Designing an antibody against a Microvirga DUF6894 protein

The chemical problem at this site is a helix that exposes greasy leucines among histidines and charges of both signs, with polar loops nearby. A binder has to cover the hydrocarbon without stranding a charge away from water or a partner.

The target is a DUF6894 domain-containing protein from Microvirga, possibly a single domain of it: MPKYFFNIVLDGQSTLDGLGQPFPDEITARAHARHLTLLLADRCRDPMNSFVAVSGMDGRLIFKVAFQPSETQT

The starting design is an antibody Fv: VH: EVQLVQSGGDLVQPGGSLRLSCAVSGFTYNYDLRTWVRQAPGRGLEWVSLIYDTGRAYYADSVKGRFTISRDNSKNTLYLQMNSLRVEDTAVYYCARYALENIDGEFFAYWGQGTLVTVSS VL: DIQMTQSPSALSASVGDRVTITCQASQDIDDALNWYQQKPGKAPKLLIYDAAILQTGVPSRFSGGGSGTDFTFTISSLQPEDIATYYCHQLHYYPWTFGQGTKVELK

Nothing here has been tested at the bench: all structures and effects on binding are model predictions. Numbering runs sequentially along each chain, without a standard antibody scheme.

At the outset, the heavy chain covers the target's helix from H32 to R43. The light chain meets A31, R34, H35 and L38, along with the loop from Q68 to T72. Each mutant is made from the current lead, the best design so far, and compared with it.

1. Problem: What follows from heavy-chain D32N in CDR-H1 together with heavy-chain D53T in CDR-H2? Solution: The mutant ranks lower and is dropped. In the starting design, D32 only grazes the target's L39, while D53 forms a salt bridge with R43 and lies near the like-charged D42. The mutant has no reliable pose. Losing the salt bridge may cost more than easing the repulsion gains, but the two replacements cannot be judged separately.

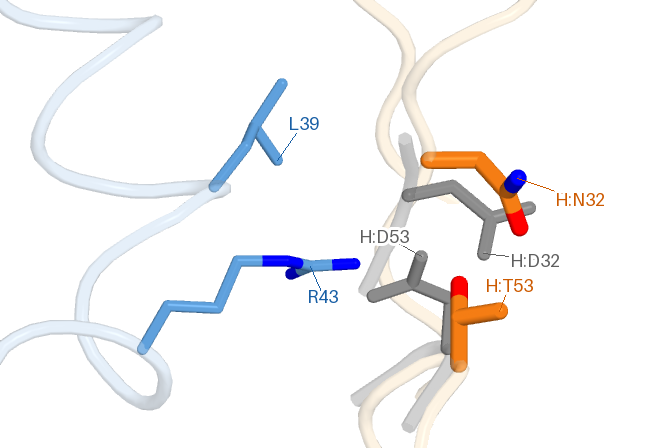
Heavy-chain D32N and D53T near target L39 and R43, with the mutant laid onto the earlier pose, old side chains in gray, new ones in orange and target residues in blue. Each close-up shows one of several predicted models, with close polar atoms joined by dashes; the text goes by what most predictions agree on, which may be fewer bonds.

2. Problem: How does heavy-chain L100H, in CDR-H3, fare? Solution: It ranks lower, so leucine stays. L100 nestles against the target's H32, H35, L36 and L39, whereas the histidine mutant cannot be placed with confidence. A polar, flat ring probably suits this partly greasy hollow less well than a branched hydrocarbon does.

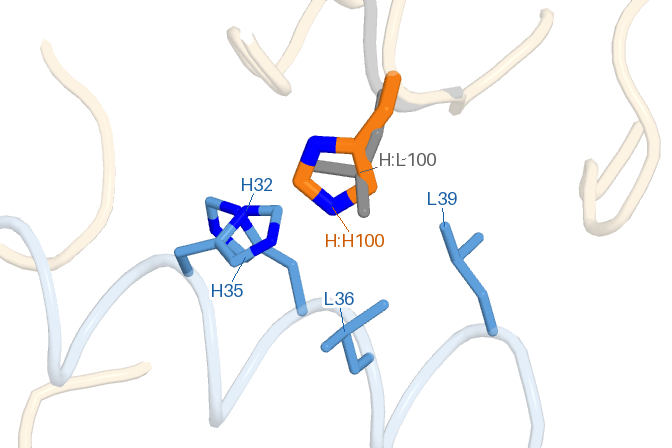
Heavy-chain L100H with target H32, H35, L36 and L39.

3. Problem: What is the effect of heavy-chain Y58K in CDR-H2? Solution: This mutant ranks higher and becomes the current lead. The tyrosine merely brushes the target's S70, but the lysine hydrogen-bonds to it. A flexible chain tipped with an amine seems well suited to reaching a polar loop, and the acidic E71 next door may make a positive charge welcome.

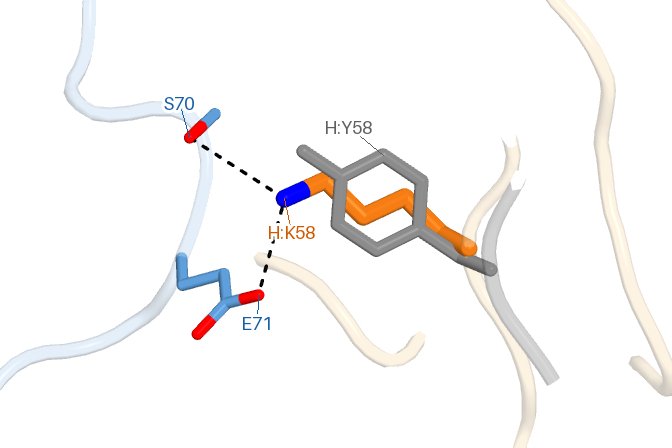
Heavy-chain Y58K with target S70 and E71.

4. Problem: Where does heavy-chain L33V, in CDR-H1, leave the design? Solution: The ranking is essentially unchanged, and the replacement is not kept. L33 rests against the target's L38 and L39. The shorter valine holds only L39, while light-chain L91 now packs against L38. That neighbor may compensate for the lost reach, keeping both target leucines covered.

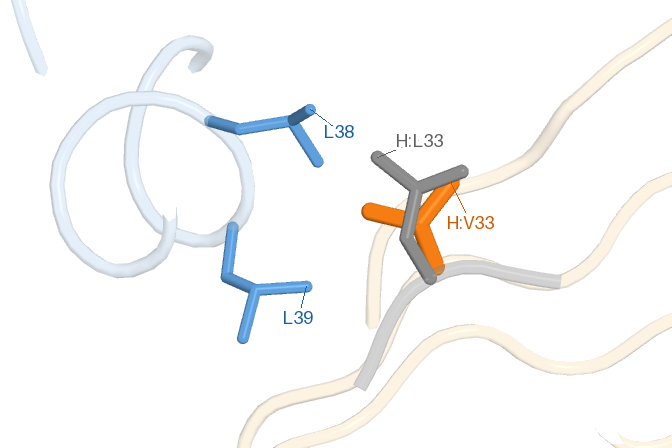
Heavy-chain L33V with target L38 and L39.

5. Problem: What comes of pairing heavy-chain R56K in CDR-H2 with light-chain I53Y in CDR-L2? Solution: The pair ranks lower, and neither is retained. In the current lead, R56 lies against the target's D42, close to the like-charged R45, and I53 contacts T28. The mutant's position is uncertain. Lysine keeps the charge but lacks arginine's flat guanidinium group, and tyrosine is bulkier than isoleucine, so either could disturb the fit.

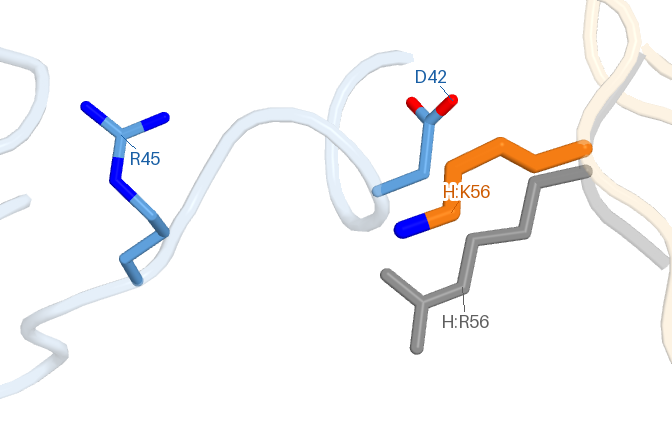
Heavy-chain R56K with target D42 and R45.

6. Problem: How does the design respond to heavy-chain L33F? Solution: Phenylalanine ranks lower than leucine, and the current lead stands. The leucine's packing on the target's L38 and L39 gives way to a complex with no dependable arrangement. Since valine is tolerated here, the likely difficulty is that a large, rigid ring crowds the space.

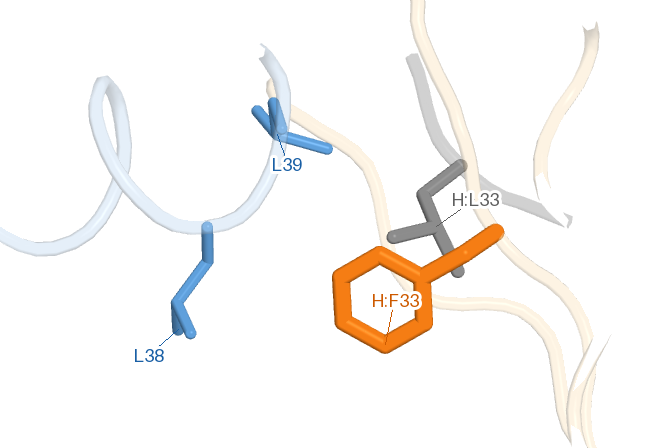
Heavy-chain L33F with target L38 and L39.

7. Problem: What does heavy-chain F107W do in CDR-H3? Solution: It ranks higher and is carried forward. Although F107 touches the helix in the starting design, it has no consistent target contact in the current lead. Tryptophan settles against the target's H35, L38 and L39. Its broader ring probably spans the gap more fully, shielding the exposed leucines from water.

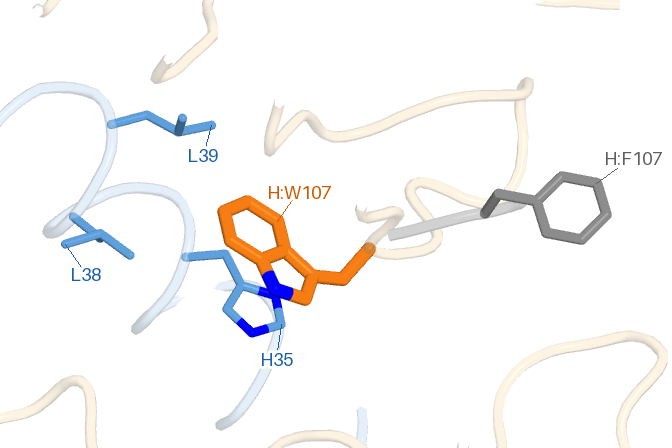
Heavy-chain F107W with target H35, L38 and L39, the old binder laid onto the new pose.

8. Problem: What happens with light-chain D50H in CDR-L2? Solution: The result is a lower rank, so aspartate remains. D50 packs on the target's A31 and H35, hydrogen-bonds to H35 and forms a salt bridge with R34. Histidine preserves the packing and the hydrogen bond, but simply leans against R34. The arginine plausibly prefers an oxygen-bearing partner to a bulkier ring.

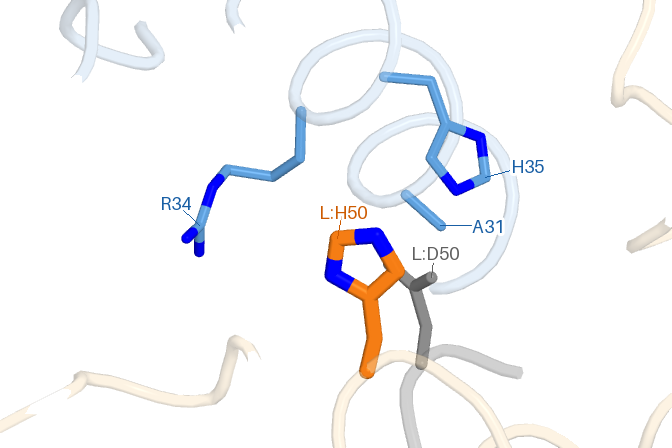
Light-chain D50H with target A31, R34 and H35.

9. Problem: How does heavy-chain Y52K, in CDR-H2, compare? Solution: It ranks far lower and is set aside. The tyrosine lies across the target's A41 and D42. Lysine gives up A41, stays against D42 and makes salt bridges with D42 and E71. Heavy-chain R56 gains a salt bridge with D42 and moves its backbone hydrogen bonding from D42 to E71 and T72. Heavy-chain D53 escapes its repulsion with D42, while light-chain D30 loses its salt bridge with R34. Much of this looks attractive, so the contacts alone do not explain the fall. Perhaps the ring provides a shape that ion pairs, which are costly to strip of water, cannot replace.

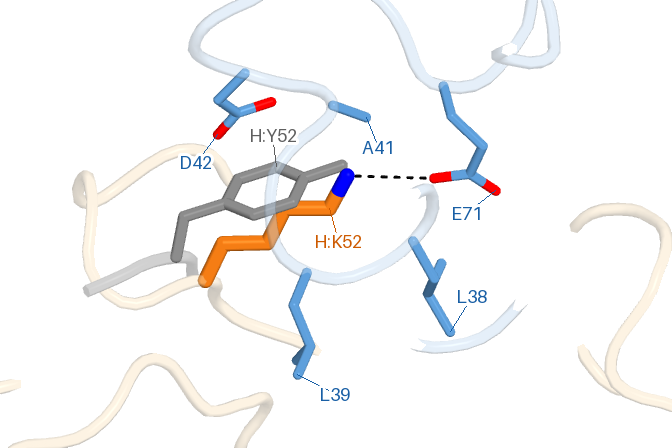
Heavy-chain Y52K with target L38, L39, A41, D42 and E71.

10. Problem: What results from heavy-chain Y52I combined with light-chain Y93L in CDR-L3? Solution: The combination ranks far lower, and both tyrosines stay. Y52 normally covers the target's A41 and D42, while Y93 only skims E71. No trustworthy pose emerges for the mutant. The result agrees with a need for the ring at heavy-chain position 52, though Y93L may share the responsibility.

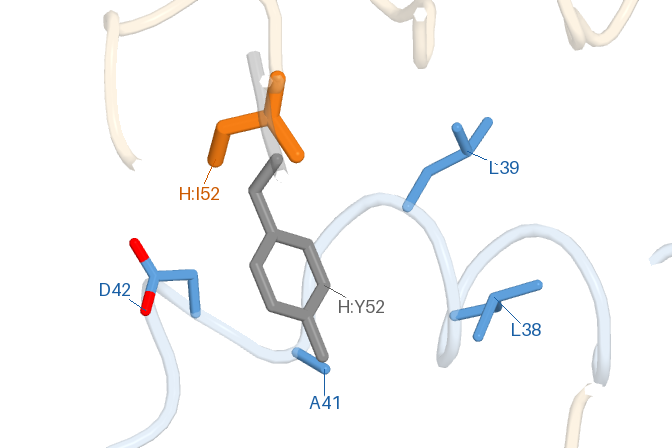
Heavy-chain Y52I with target L38, L39, A41 and D42.

11. Problem: What is the outcome of heavy-chain L33K? Solution: Lysine ranks far lower and is discarded. Where leucine meets the target's L38 and L39, the model finds no convincing placement for the mutant. Burying a charge against hydrocarbon is probably expensive. Taken with the valine and phenylalanine mutants, this points to a modestly sized, nonpolar side chain here.

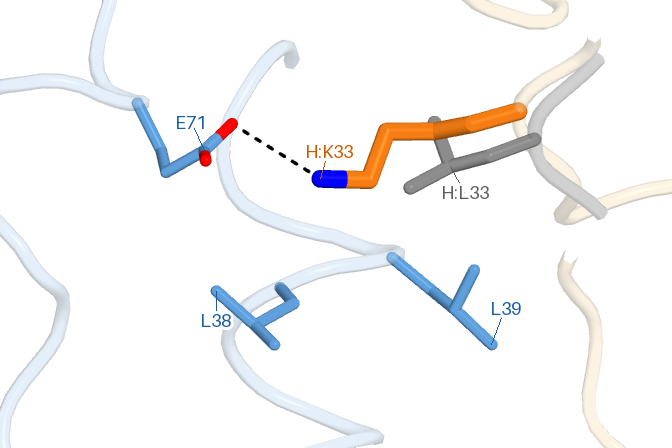
Heavy-chain L33K with target L38, L39 and E71.

12. Problem: What does light-chain A52V bring to CDR-L2? Solution: The design ranks higher, and valine joins the current lead. Alanine has no stable contact with the target, and valine just reaches I27. A little extra hydrocarbon beside an isoleucine is chemically reasonable, but so faint a touch does not fully account for the gain.

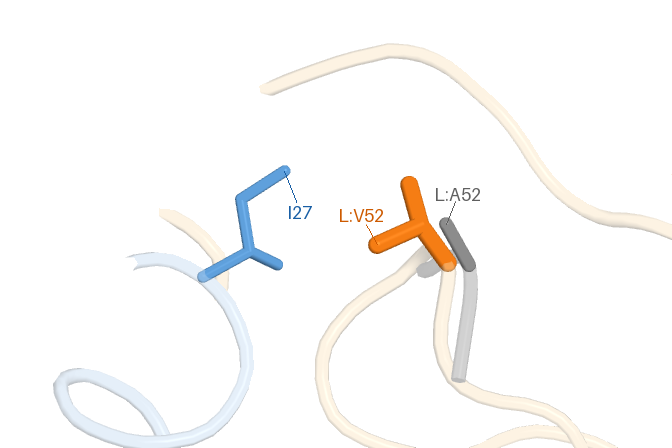
Light-chain A52V with target I27.

13. Problem: How do light-chain L91D and H92Y, both in CDR-L3, perform together? Solution: This mutant ranks far higher and takes over as the current lead. L91 makes only glancing contact with the target's L38, whereas D91 forms a salt bridge with R34. H92 packs against and hydrogen-bonds to Q68, which Y92 hardly reaches. Light-chain D50 also loses its packing on H35. The new salt bridge is the most obvious candidate for the improvement, but neither replacement is tested alone, so the credit belongs to the pair.

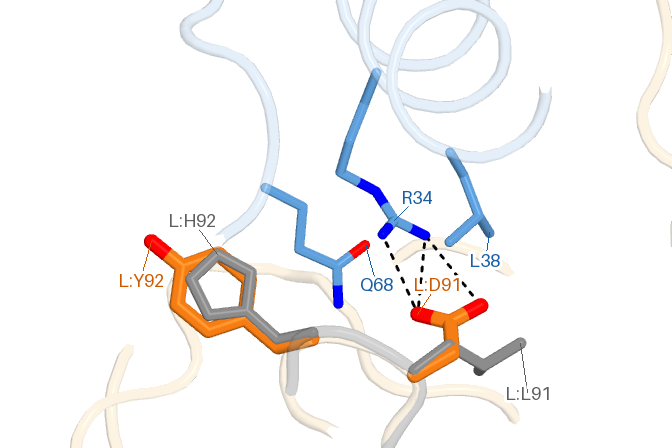
Light-chain L91D and H92Y with target R34, L38 and Q68.

14. Problem: What follows from heavy-chain N102L in CDR-H3 plus light-chain D30W in CDR-L1? Solution: The mutant ranks about level with the current lead and is not adopted. A backbone hydrogen bond between N102 and the target's Q21 fades to a passing touch with leucine. At light-chain position 30, neither aspartate nor tryptophan holds a lasting contact. Both positions appear peripheral in this design, although opposing effects could cancel.

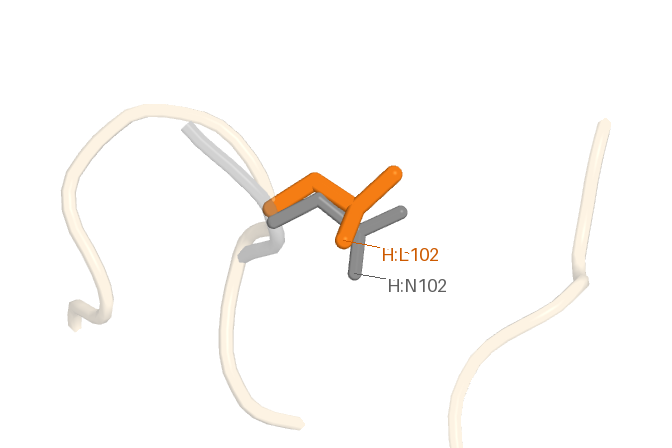
Heavy-chain N102L, with no target residue close enough to be drawn.

15. Problem: How does heavy-chain Y31R in CDR-H1 fare alongside light-chain D50N? Solution: The ranking hardly moves, and the current lead is kept. Y31 packs against the target's L39, L40 and R43; arginine retains only L40 and brings a like charge near R43. N50 still contacts A31, but trades aspartate's salt bridge with R34 and hydrogen bond to H35 for a hydrogen bond to R34. The contacts suggest a loss that does not appear. Light-chain D91, absent when D50H is tested, may now supply enough negative charge for R34.

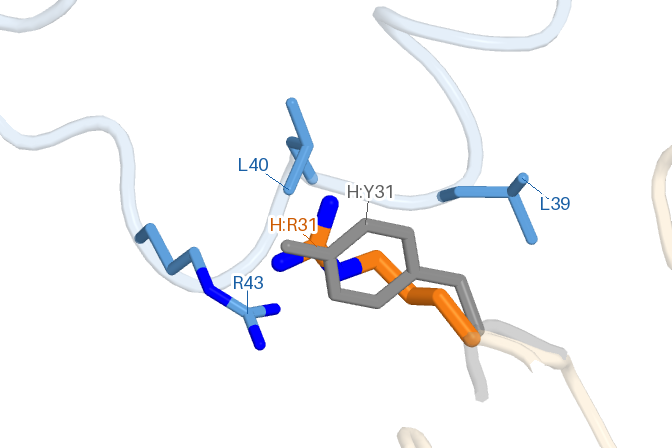
Heavy-chain Y31R with target L39, L40 and R43.

The best design overall is mutant 13, which carries heavy-chain Y58K and F107W with light-chain A52V, L91D and H92Y. It ranks far higher than the start, and its interface is predicted with confidence.

Final sequence: VH: EVQLVQSGGDLVQPGGSLRLSCAVSGFTYNYDLRTWVRQAPGRGLEWVSLIYDTGRAKYADSVKGRFTISRDNSKNTLYLQMNSLRVEDTAVYYCARYALENIDGEWFAYWGQGTLVTVSS VL: DIQMTQSPSALSASVGDRVTITCQASQDIDDALNWYQQKPGKAPKLLIYDAVILQTGVPSRFSGGGSGTDFTFTISSLQPEDIATYYCHQDYYYPWTFGQGTKVELK

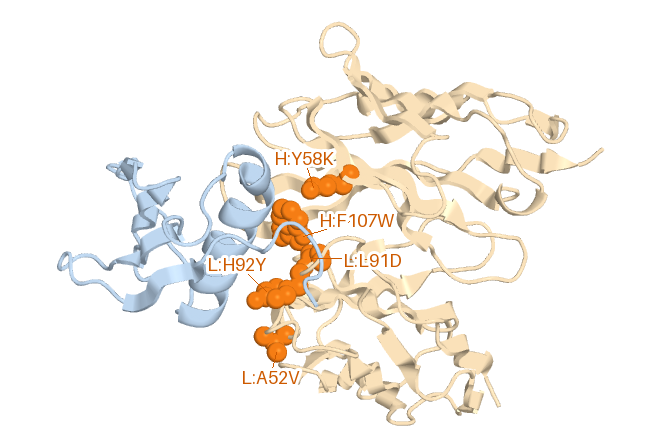
The final complex, with the target in pale blue, the binder in pale orange and side chains that differ from the start as orange spheres.

For this target, the predictions favor nonpolar cover over the helix from H32 to L39: a compact aliphatic side chain at heavy-chain 33, leucine at heavy-chain 100 and tryptophan at heavy-chain 107. Light-chain Y49 and W96 extend that cover on H35 and L38, although neither is varied.

The charged flanks need their own partners. The favored design offers the target's R34 aspartates at light-chain 50 and 91. It sets heavy-chain Y52 against A41 and D42, supported by T54 and R56, and pairs heavy-chain D53 with R43. At the edges, the predictions prefer valine at light-chain 52 and lysine at heavy-chain 58, though the lysine's bond to S70 is not among the final design's main contacts.

They disfavor a charge or a large ring at heavy-chain 33, histidine at heavy-chain 100 or light-chain 50, and removal of the ring at heavy-chain 52, even in exchange for new salt bridges.